# Redesigning a Minibinder Interface, One Substitution at a Time

The target is the GIY-YIG domain-containing protein from a Nitrospinota bacterium.

Target sequence: MTDSGLYAIVLSLSRPKRVKVGKRGVSDFEKGTYIYIGSGRRNLSKRIARHKRSEKTFRWHIDYFRNHCRWVGALVYTDIVDECELAMRIEKAISGARHHKRFGASDCRCKGHLVFTGVTAEAAMRMIEYKI

Starting binder sequence: MSKEEEAKKIKPNTIIPRKDKGDLKIEFKFGGSYLIIRMRNGKLIMSLNEAFPSEIISKLMKLAKKEYEEIKKQ

Predicted complex (target, then binder):
Amino acid sequence: MTDSGLYAIVLSLSRPKRVKVGKRGVSDFEKGTYIYIGSGRRNLSKRIARHKRSEKTFRWHIDYFRNHCRWVGALVYTDIVDECELAMRIEKAISGARHHKRFGASDCRCKGHLVFTGVTAEAAMRMIEYKI
Amino acid sequence: MSKEEEAKKIKPNTIIPRKDKGDLKIEFKFGGSYLIIRMRNGKLIMSLNEAFPSEIISKLMKLAKKEYEEIKKQ
């Protein structure tokens, strides 16, 4: 096992927030569940740990948003290799939306890697686990 | 005690290999932390709420694959 794969970080935002996301500027985030899709090659475990940690040097769009949320968990996939595909499948699975266009998508042309849903984080995780 | 030594002392609270429509589910729960591995159609899906050491993840993934192969023989 090479500690490689895709992950879906599950976060819960308990109230609306205005957040400055690096060079993207200020965005409005609704109360609800957020799923952030990323990947790791030989460092998957460390990347998940980094996303869970509150204290860190901010490097990615998600870093500016993470600390406003409650950490719920992560899902890991070793048989899916495309972040954009996973984001699309998650969006469909939970009837979600990618309100923050291009979030975390600097190396691709998809709608973004942050999926929103109004259902609870626990329900969203169950729906994703069942359908994907 | 080092993190590696703590990993070697991990005792899963629950390991429930379950054949359901070809699926296998293995739950590792430790205090408030969990790591759940499912095998479905030969594909491995993992869910967790903590940052587990990679050694623990690797051992549990190996266990899941071994148990899945044993179930498939039935």

Every structure and every effect described here is computed, judged from the predicted interface and not measured in a laboratory.

## Step 1: I45L

Residue 45 of the binder lies in its strand 4, where Ile45 packs against the target's Tyr77. The substitution exchanges one branched aliphatic side chain for another of the same size.

Record for I45L. Predicted outcome: a gain of affinity. The substitution is kept, and the result becomes the working design.

Leu45 now packs on the target's Leu75 and Tyr77 and on the carbon chain of Glu129. Elsewhere, the binder's Arg38 gains a salt bridge with Glu129, and the backbone of Leu44 gains a hydrogen bond to Asp79. Leucine probably suits this largely nonpolar patch because its shape reaches more of it.

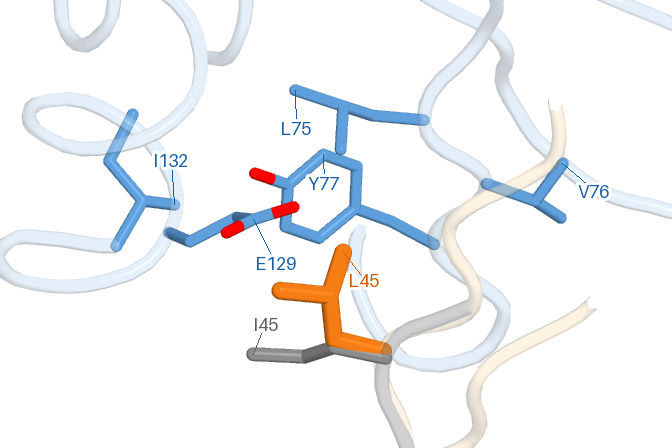
Close-up of I45L, with the old side chain in gray, the new one in orange and the target's Leu75, Val76, Tyr77, Glu129 and Ile132 in blue. Dashes in these pictures mark polar contacts in a single prediction; the discussion ignores those that don't recur across predictions.

## Step 2: S54E

Ser54 sits on the binder's helix 2 and makes only slight contact with the target's Asp3 and Ser45. Glutamate brings a longer side chain and a negative charge.

S54E in the binder is predicted to weaken binding to the target. The working design stays as it was.

Glu54 does pack on Asp3, but both side chains are negatively charged. Repulsion between them is the likely cost.

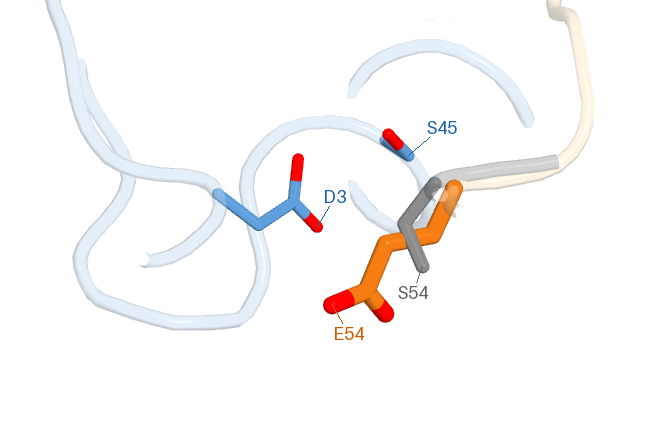
Close-up of S54E, with the target's Asp3 and Ser45.

## Step 3: A51W

Ala51, in the loop after strand 4, packs its small methyl group on the target's Ala49. Tryptophan puts a large aromatic ring in the same place.

Applied to this binder, A51W is predicted to be severely detrimental to binding the target. It is not carried forward.

The model cannot place Trp51 with any certainty, so there are no new contacts to interpret. The sheer size of the side chain is a plausible reason.

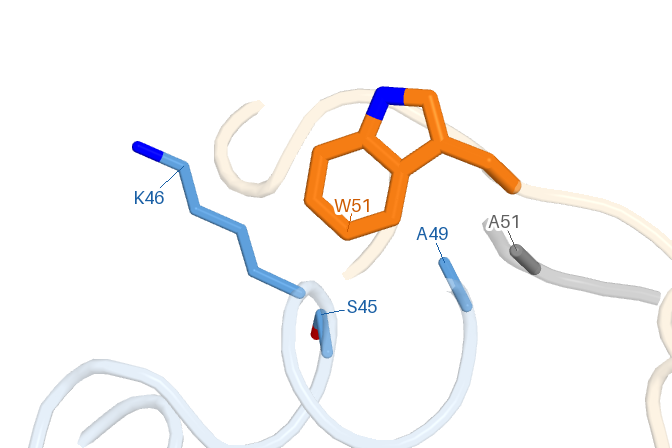
Close-up of A51W, with the target's Ser45, Lys46 and Ala49.

## Step 4: E50D

Glu50 is the loop neighbor of Ala51 and forms a salt bridge with the target's Lys52. Aspartate carries the same charge on a side chain one carbon shorter.

Were the binder to take on E50D, the predicted result would be an improvement in binding. The working design now carries Asp50 as well as Leu45.

The salt bridge with Lys52 is still there. Keeping the negative charge is clearly compatible with this site, but the listed contacts do not show why the shorter side chain should do better.

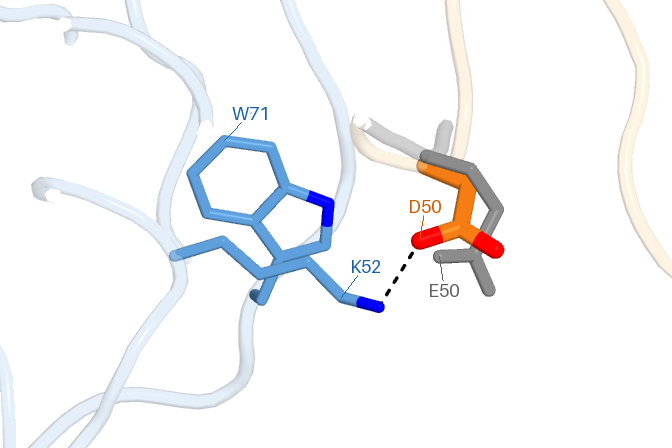
Close-up of E50D, with the target's Lys52 and Trp71.

## Step 5: L48F

Leu48, in strand 4, packs on the target's Ala74, while its backbone pairs with the backbone of that same residue. Phenylalanine is also nonpolar, but bulkier and aromatic.

Entry note: the L48F variant of this binder is predicted to bind the target far less tightly than the working design. Leu48 is retained.

Phe48 keeps the backbone pairing and packs on the target's Ile48, Ala74 and Val76, a broader contact than before. Meanwhile Arg38 loses its salt bridge with Glu129, and Leu44 its hydrogen bond to Asp79. The larger ring may disturb its surroundings more than its own packing repays.

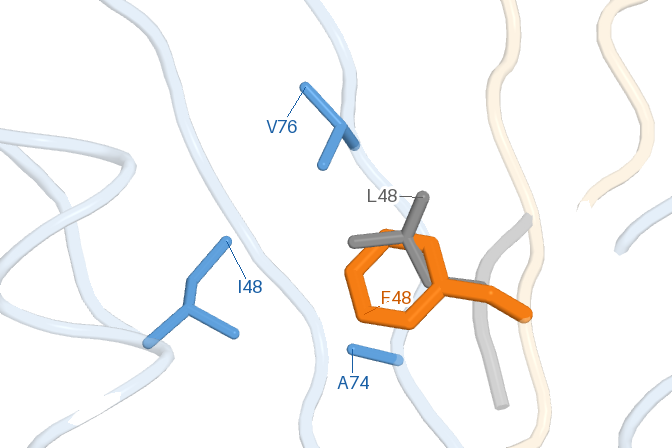
Close-up of L48F, with the target's Ile48, Ala74 and Val76.

## Step 6: L48K

The same position now receives lysine, a long side chain with a positive charge, in place of the leucine that packs on the target's Ala74.

Record for L48K. Predicted outcome: a large loss of affinity. The working design is unchanged.

No reliable placement emerges for Lys48. A charged group is a likely misfit against the nonpolar surface that Leu48 covers.

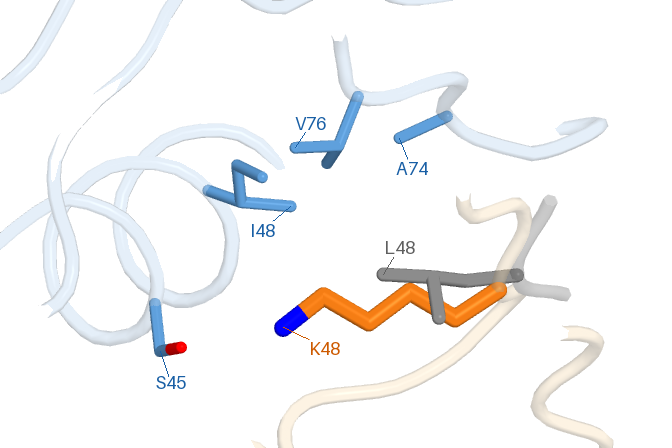
Close-up of L48K, with the target's Ser45, Ile48, Ala74 and Val76.

## Step 7: A51R

Back in the loop, Ala51 still rests on the target's Ala49. Arginine is long, flexible and positively charged.

A51R in the binder is predicted to weaken binding to the target greatly. Ala51 stays.

As with tryptophan here, the new side chain has no dependable modelled position. Arginine and tryptophan differ in charge but are both large, which points to size as the likely difficulty.

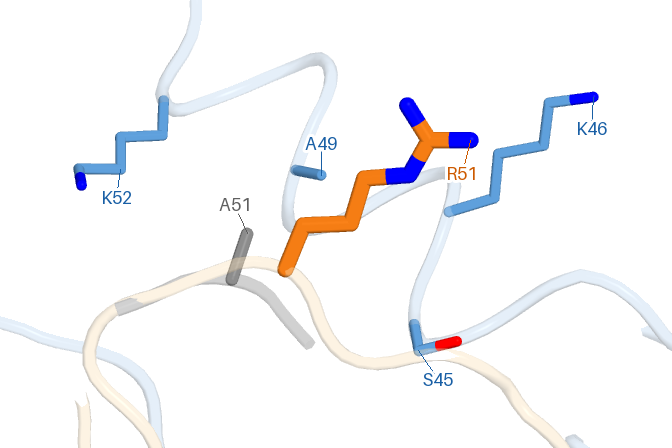
Close-up of A51R, with the target's Ser45, Lys46, Ala49 and Lys52.

## Step 8: L45F

Leu45, introduced in the first step, packs on the target's Leu75, Tyr77 and Glu129. Phenylalanine would set an aromatic ring beside Tyr77.

Applied to this binder, L45F is predicted to be strongly detrimental to binding the target. Leu45 is kept.

Phe45 packs on Tyr77 alone, and the hydrogen bond from the backbone of Leu44 to Asp79 disappears. The bulkier, more rigid ring probably cannot cover the patch as leucine does.

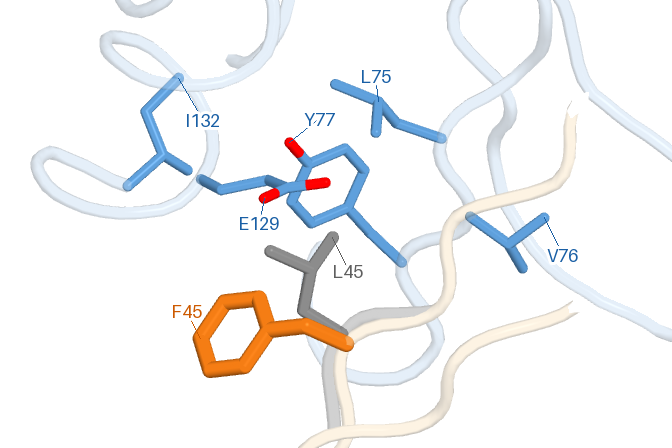
Close-up of L45F, with the target's Leu75, Val76, Tyr77, Glu129 and Ile132.

## Step 9: I57R

Ile57, on helix 2, packs on the target's Ser45. Arginine replaces this nonpolar side chain with a positively charged one, not far from the target's Asp3.

Were the binder to take on I57R, the predicted result would be a large loss of binding. The working design keeps Ile57.

Yet Arg57 forms a salt bridge with Asp3 and a hydrogen bond to Ser45. Against these gains, Lys43 stops packing on Asp79, and Leu44 loses its backbone hydrogen bond to the same residue. Burying less nonpolar surface may also cost more than the new polar contacts return.

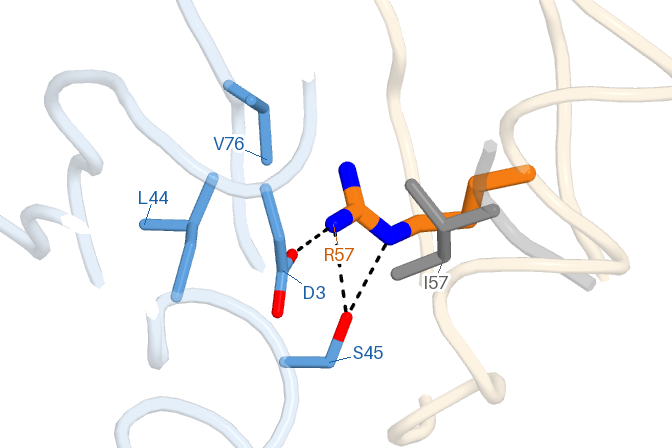
Close-up of I57R, with the target's Asp3, Leu44, Ser45 and Val76.

## Step 10: R40Q/L48S

Two substitutions arrive together. Arg40, in strand 3, uses its side chain to hydrogen-bond to the backbone of the target's Glu129; glutamine is shorter and uncharged. Leu48 packs on Ala74; serine is small and polar.

Entry note: the R40Q/L48S variant of this binder is predicted to bind the target far less tightly than the working design. Neither substitution is kept.

Gln40 holds no lasting contact with the target, and Ser48 retains only the backbone pairing with Ala74. Lost nonpolar packing and a lost hydrogen bond both fit the result, but the pair cannot show how much each contributes.

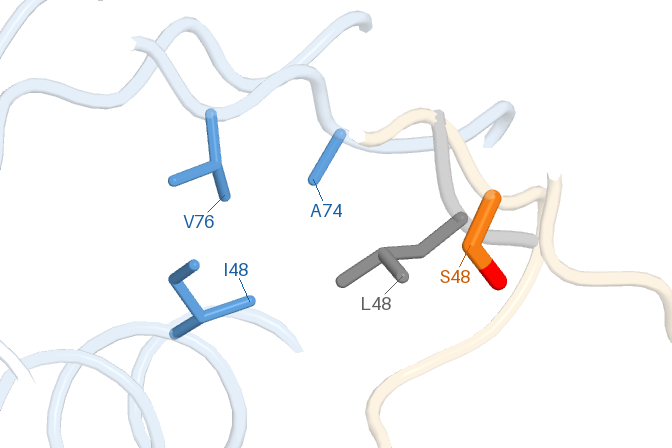
Close-up of L48S from the R40Q/L48S pair, with the target's Ile48, Ala74 and Val76.

## Step 11: D50W

Asp50 forms the loop's salt bridge with the target's Lys52. Tryptophan is large, aromatic and uncharged.

Record for D50W. Predicted outcome: a large loss of affinity. Asp50 remains.

Trp50 is not confidently placed in the model. Whatever its position, it cannot supply the negative charge that pairs with Lys52, and this is the likeliest reason.

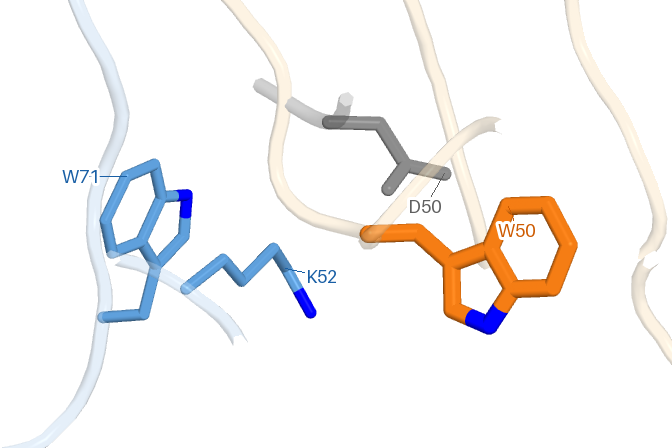
Close-up of D50W, with the target's Lys52 and Trp71.

## Step 12: R38Q/L48A

Arg38, in strand 3, forms a salt bridge with the target's Glu129, and glutamine removes its charge. In the same variant, Leu48 is cut back to alanine.

R38Q/L48A in the binder is predicted to weaken binding to the target severely. Both original residues stay.

Neither new side chain has a trustworthy position. The loss of a charge and of nonpolar bulk would each be expected to hurt, but their shares cannot be separated.

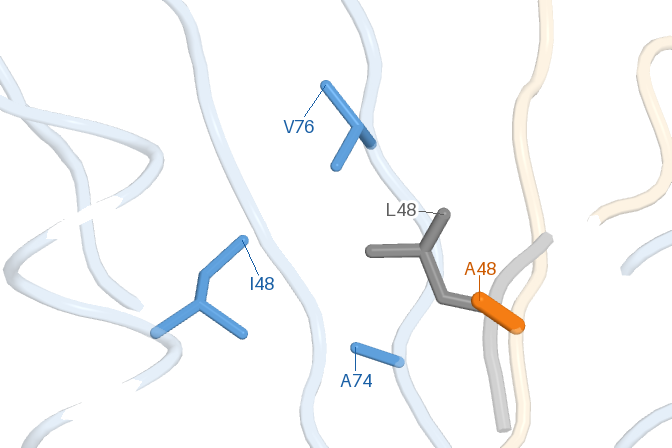
Close-up of L48A from the R38Q/L48A pair, with the target's Ile48, Ala74 and Val76.

## Step 13: D50S/S54V

Asp50, the partner of Lys52, becomes the small, uncharged serine. Ser54, which lightly touches the target's Asp3 and Ser45, becomes the nonpolar valine.

Applied to this binder, D50S/S54V is predicted to be highly detrimental to binding the target. The working design does not change.

The model leaves both new residues uncertain. Removing the charge opposite Lys52 is a plausible cause, though the effect of Val54 is not isolated.

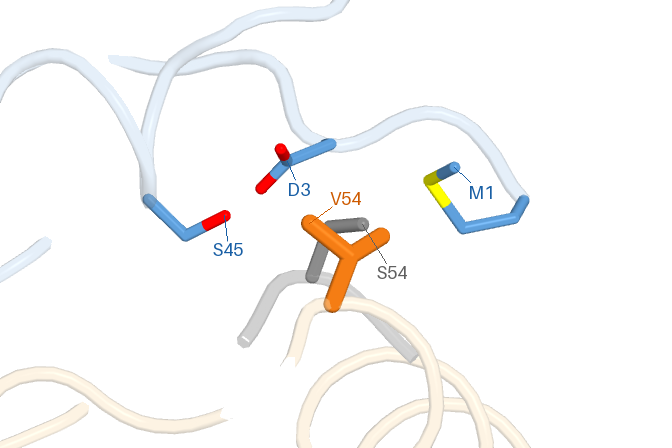
Close-up of S54V from the D50S/S54V pair, with the target's Met1, Asp3 and Ser45.

## Step 14: L48V

Valine is a milder replacement for Leu48: still nonpolar and aliphatic, but one carbon smaller.

Were the binder to take on L48V, the predicted result would again be a large loss of binding. Leu48 stays.

Val48 keeps both the packing on Ala74 and the backbone pairing, and Arg40 even adds a hydrogen bond to the backbone of the target's Tyr130. The contacts therefore do not explain the size of the drop.

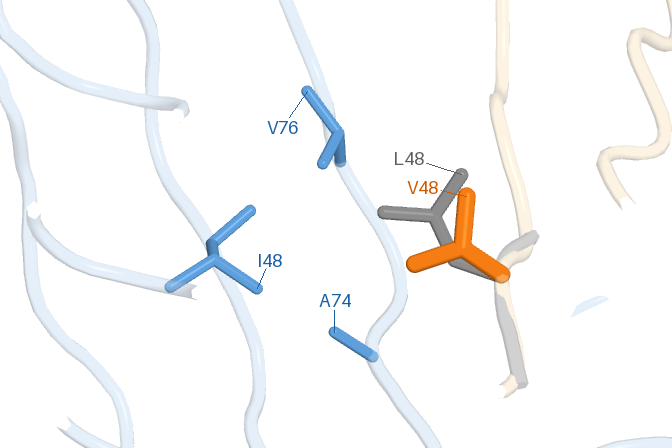
Close-up of L48V, with the target's Ile48, Ala74 and Val76.

## Step 15: R40V

Arg40 is now changed alone. Its side chain hydrogen-bonds to the backbone of Glu129, and valine has no polar group to do so.

Entry note: the R40V variant of this binder is predicted to bind the target less tightly than the working design. Arg40 is retained.

Val40 makes no steady contact with the target. Loss of the hydrogen bond is the simplest explanation.

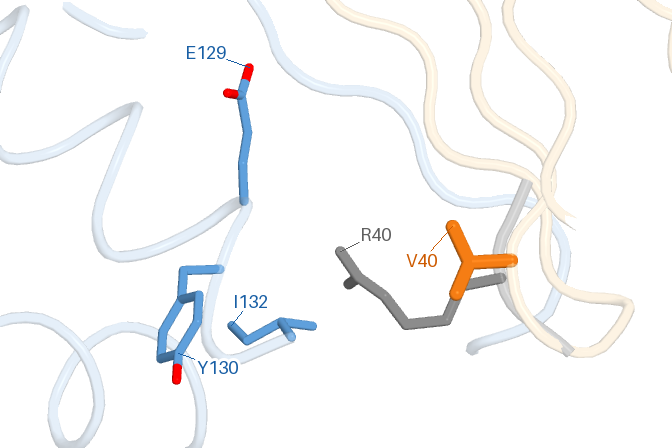
Close-up of R40V, with the target's Glu129, Tyr130 and Ile132.

## Step 16: S47I/S54A

Ser47, in strand 4, hydrogen-bonds to the target's Glu129; isoleucine is larger and nonpolar. On helix 2, Ser54 loses its hydroxyl group and becomes alanine.

Record for S47I/S54A. Predicted outcome: a gain of affinity. Both substitutions enter the working design.

Ile47 packs on Leu75 and Glu129. Ala54 packs on Asp3, and its backbone hydrogen-bonds to Ser45. The binder's Lys25 also gains a salt bridge with Glu129. Added nonpolar packing at position 47 probably helps, but the two substitutions were not tested apart.

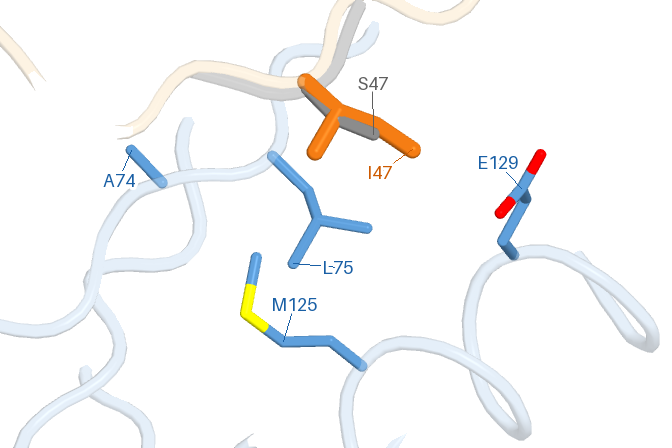
Close-up of S47I from the S47I/S54A pair, with the target's Ala74, Leu75, Met125 and Glu129.

## Step 17: L35I/L60A

Leu35, in strand 3, and Leu60, on helix 2, have no steady contact with the target. One changes shape, and the other shrinks.

L35I/L60A in the binder is predicted to leave binding to the target about as it is. The working design is not altered.

Ile35 and Ala60 remain clear of the target, which fits the small effect. Leu48 no longer registers packing on Ala74, yet this brings no evident penalty.

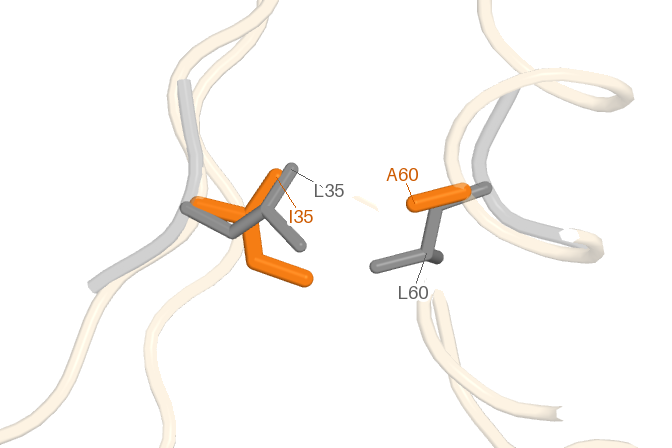
Close-up of L35I/L60A, where no target residue is near enough to be drawn.

## Step 18: K25R/L44I

Lys25, in strand 2, forms a salt bridge with the target's Glu129, and arginine preserves the positive charge. Leu44, in strand 4, hydrogen-bonds through its backbone to Asp79, and isoleucine is of similar size.

Applied to this binder, K25R/L44I is predicted to be roughly neutral for binding the target. Neither substitution is adopted.

Arg25 keeps the salt bridge. Ile44 only grazes the stretch from Val76 to Asp79, and Ile57 loses its packing on Ser45. Conserved charge and similar size may account for the small overall change.

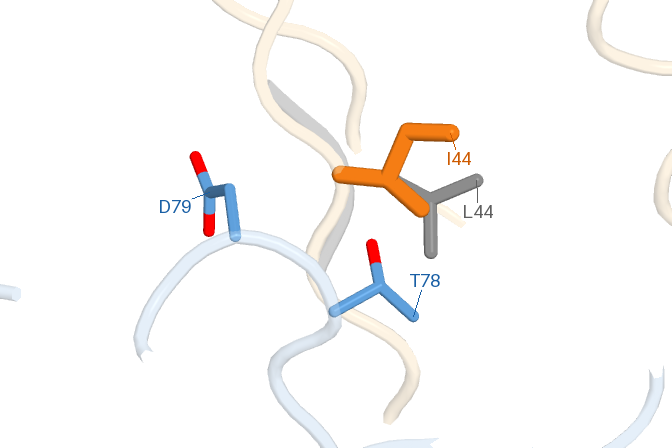
Close-up of L44I from the K25R/L44I pair, with the target's Thr78 and Asp79.

## Step 19: G42Y

Gly42, in the loop before strand 4, lightly touches the target's Asp79. Tyrosine adds a large aromatic side chain.

Were the binder to take on G42Y, the predicted result would be essentially no change in binding. Gly42 remains.

Tyr42 finds no steady contact with the target, so it probably points its bulk away from the interface.

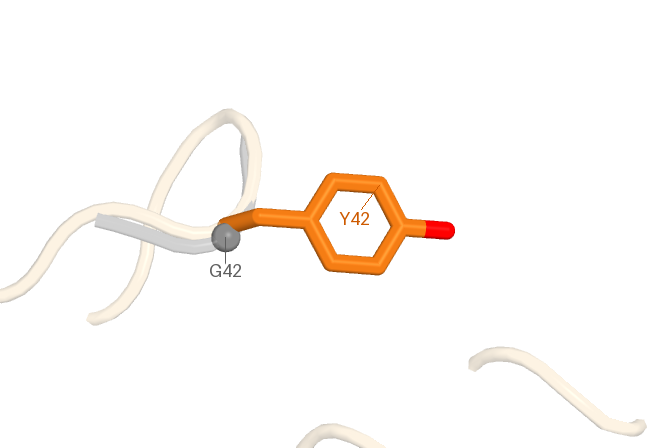
Close-up of G42Y, where no target residue is near enough to be drawn.

## The Final Design

The best design is the one reached at S47I/S54A. It carries I45L, S47I, E50D and S54A, and is predicted to bind far more tightly than the starting binder.

Final binder sequence: MSKEEEAKKIKPNTIIPRKDKGDLKIEFKFGGSYLIIRMRNGKLLMILNDAFPAEIISKLMKLAKKEYEEIKKQ

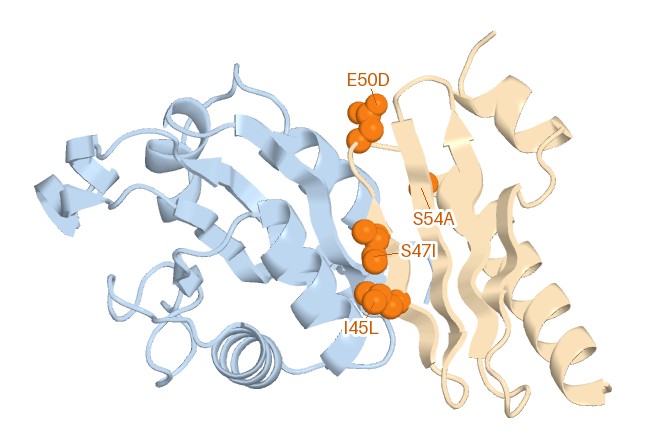
The whole final complex, with the target in pale blue, the binder in pale orange and the side chains that differ from the start as orange spheres.

## What This Target Wants from a Binder

The predictions favor a binder whose strand 4 pairs with the target's strand around Ala74 and Val76 and offers well-fitted aliphatic side chains. Position 45 favors leucine over isoleucine, and phenylalanine is best avoided. Position 48 favors leucine most firmly: phenylalanine, lysine and valine all fare far worse alone, as do serine and alanine in pairs. Isoleucine at 47 looks favorable, though it was tested only alongside S54A.

In the following loop, position 50 needs a negative charge facing Lys52, and aspartate is preferred to glutamate. Position 51 favors small alanine over tryptophan or arginine. On helix 2, position 57 favors nonpolar isoleucine over arginine. Position 54 should not carry a negative charge near Asp3; alanine is acceptable there, but its own benefit is unproven.

Around Glu129 and the chain end beside it, positive side chains are favored. Arginine at 40 is supported by a single substitution, arginine at 38 only by a paired one, and at 25 either lysine or arginine appears to serve. Positions 35, 42, 44 and 60 tolerate the changes tried, so they offer little predicted gain.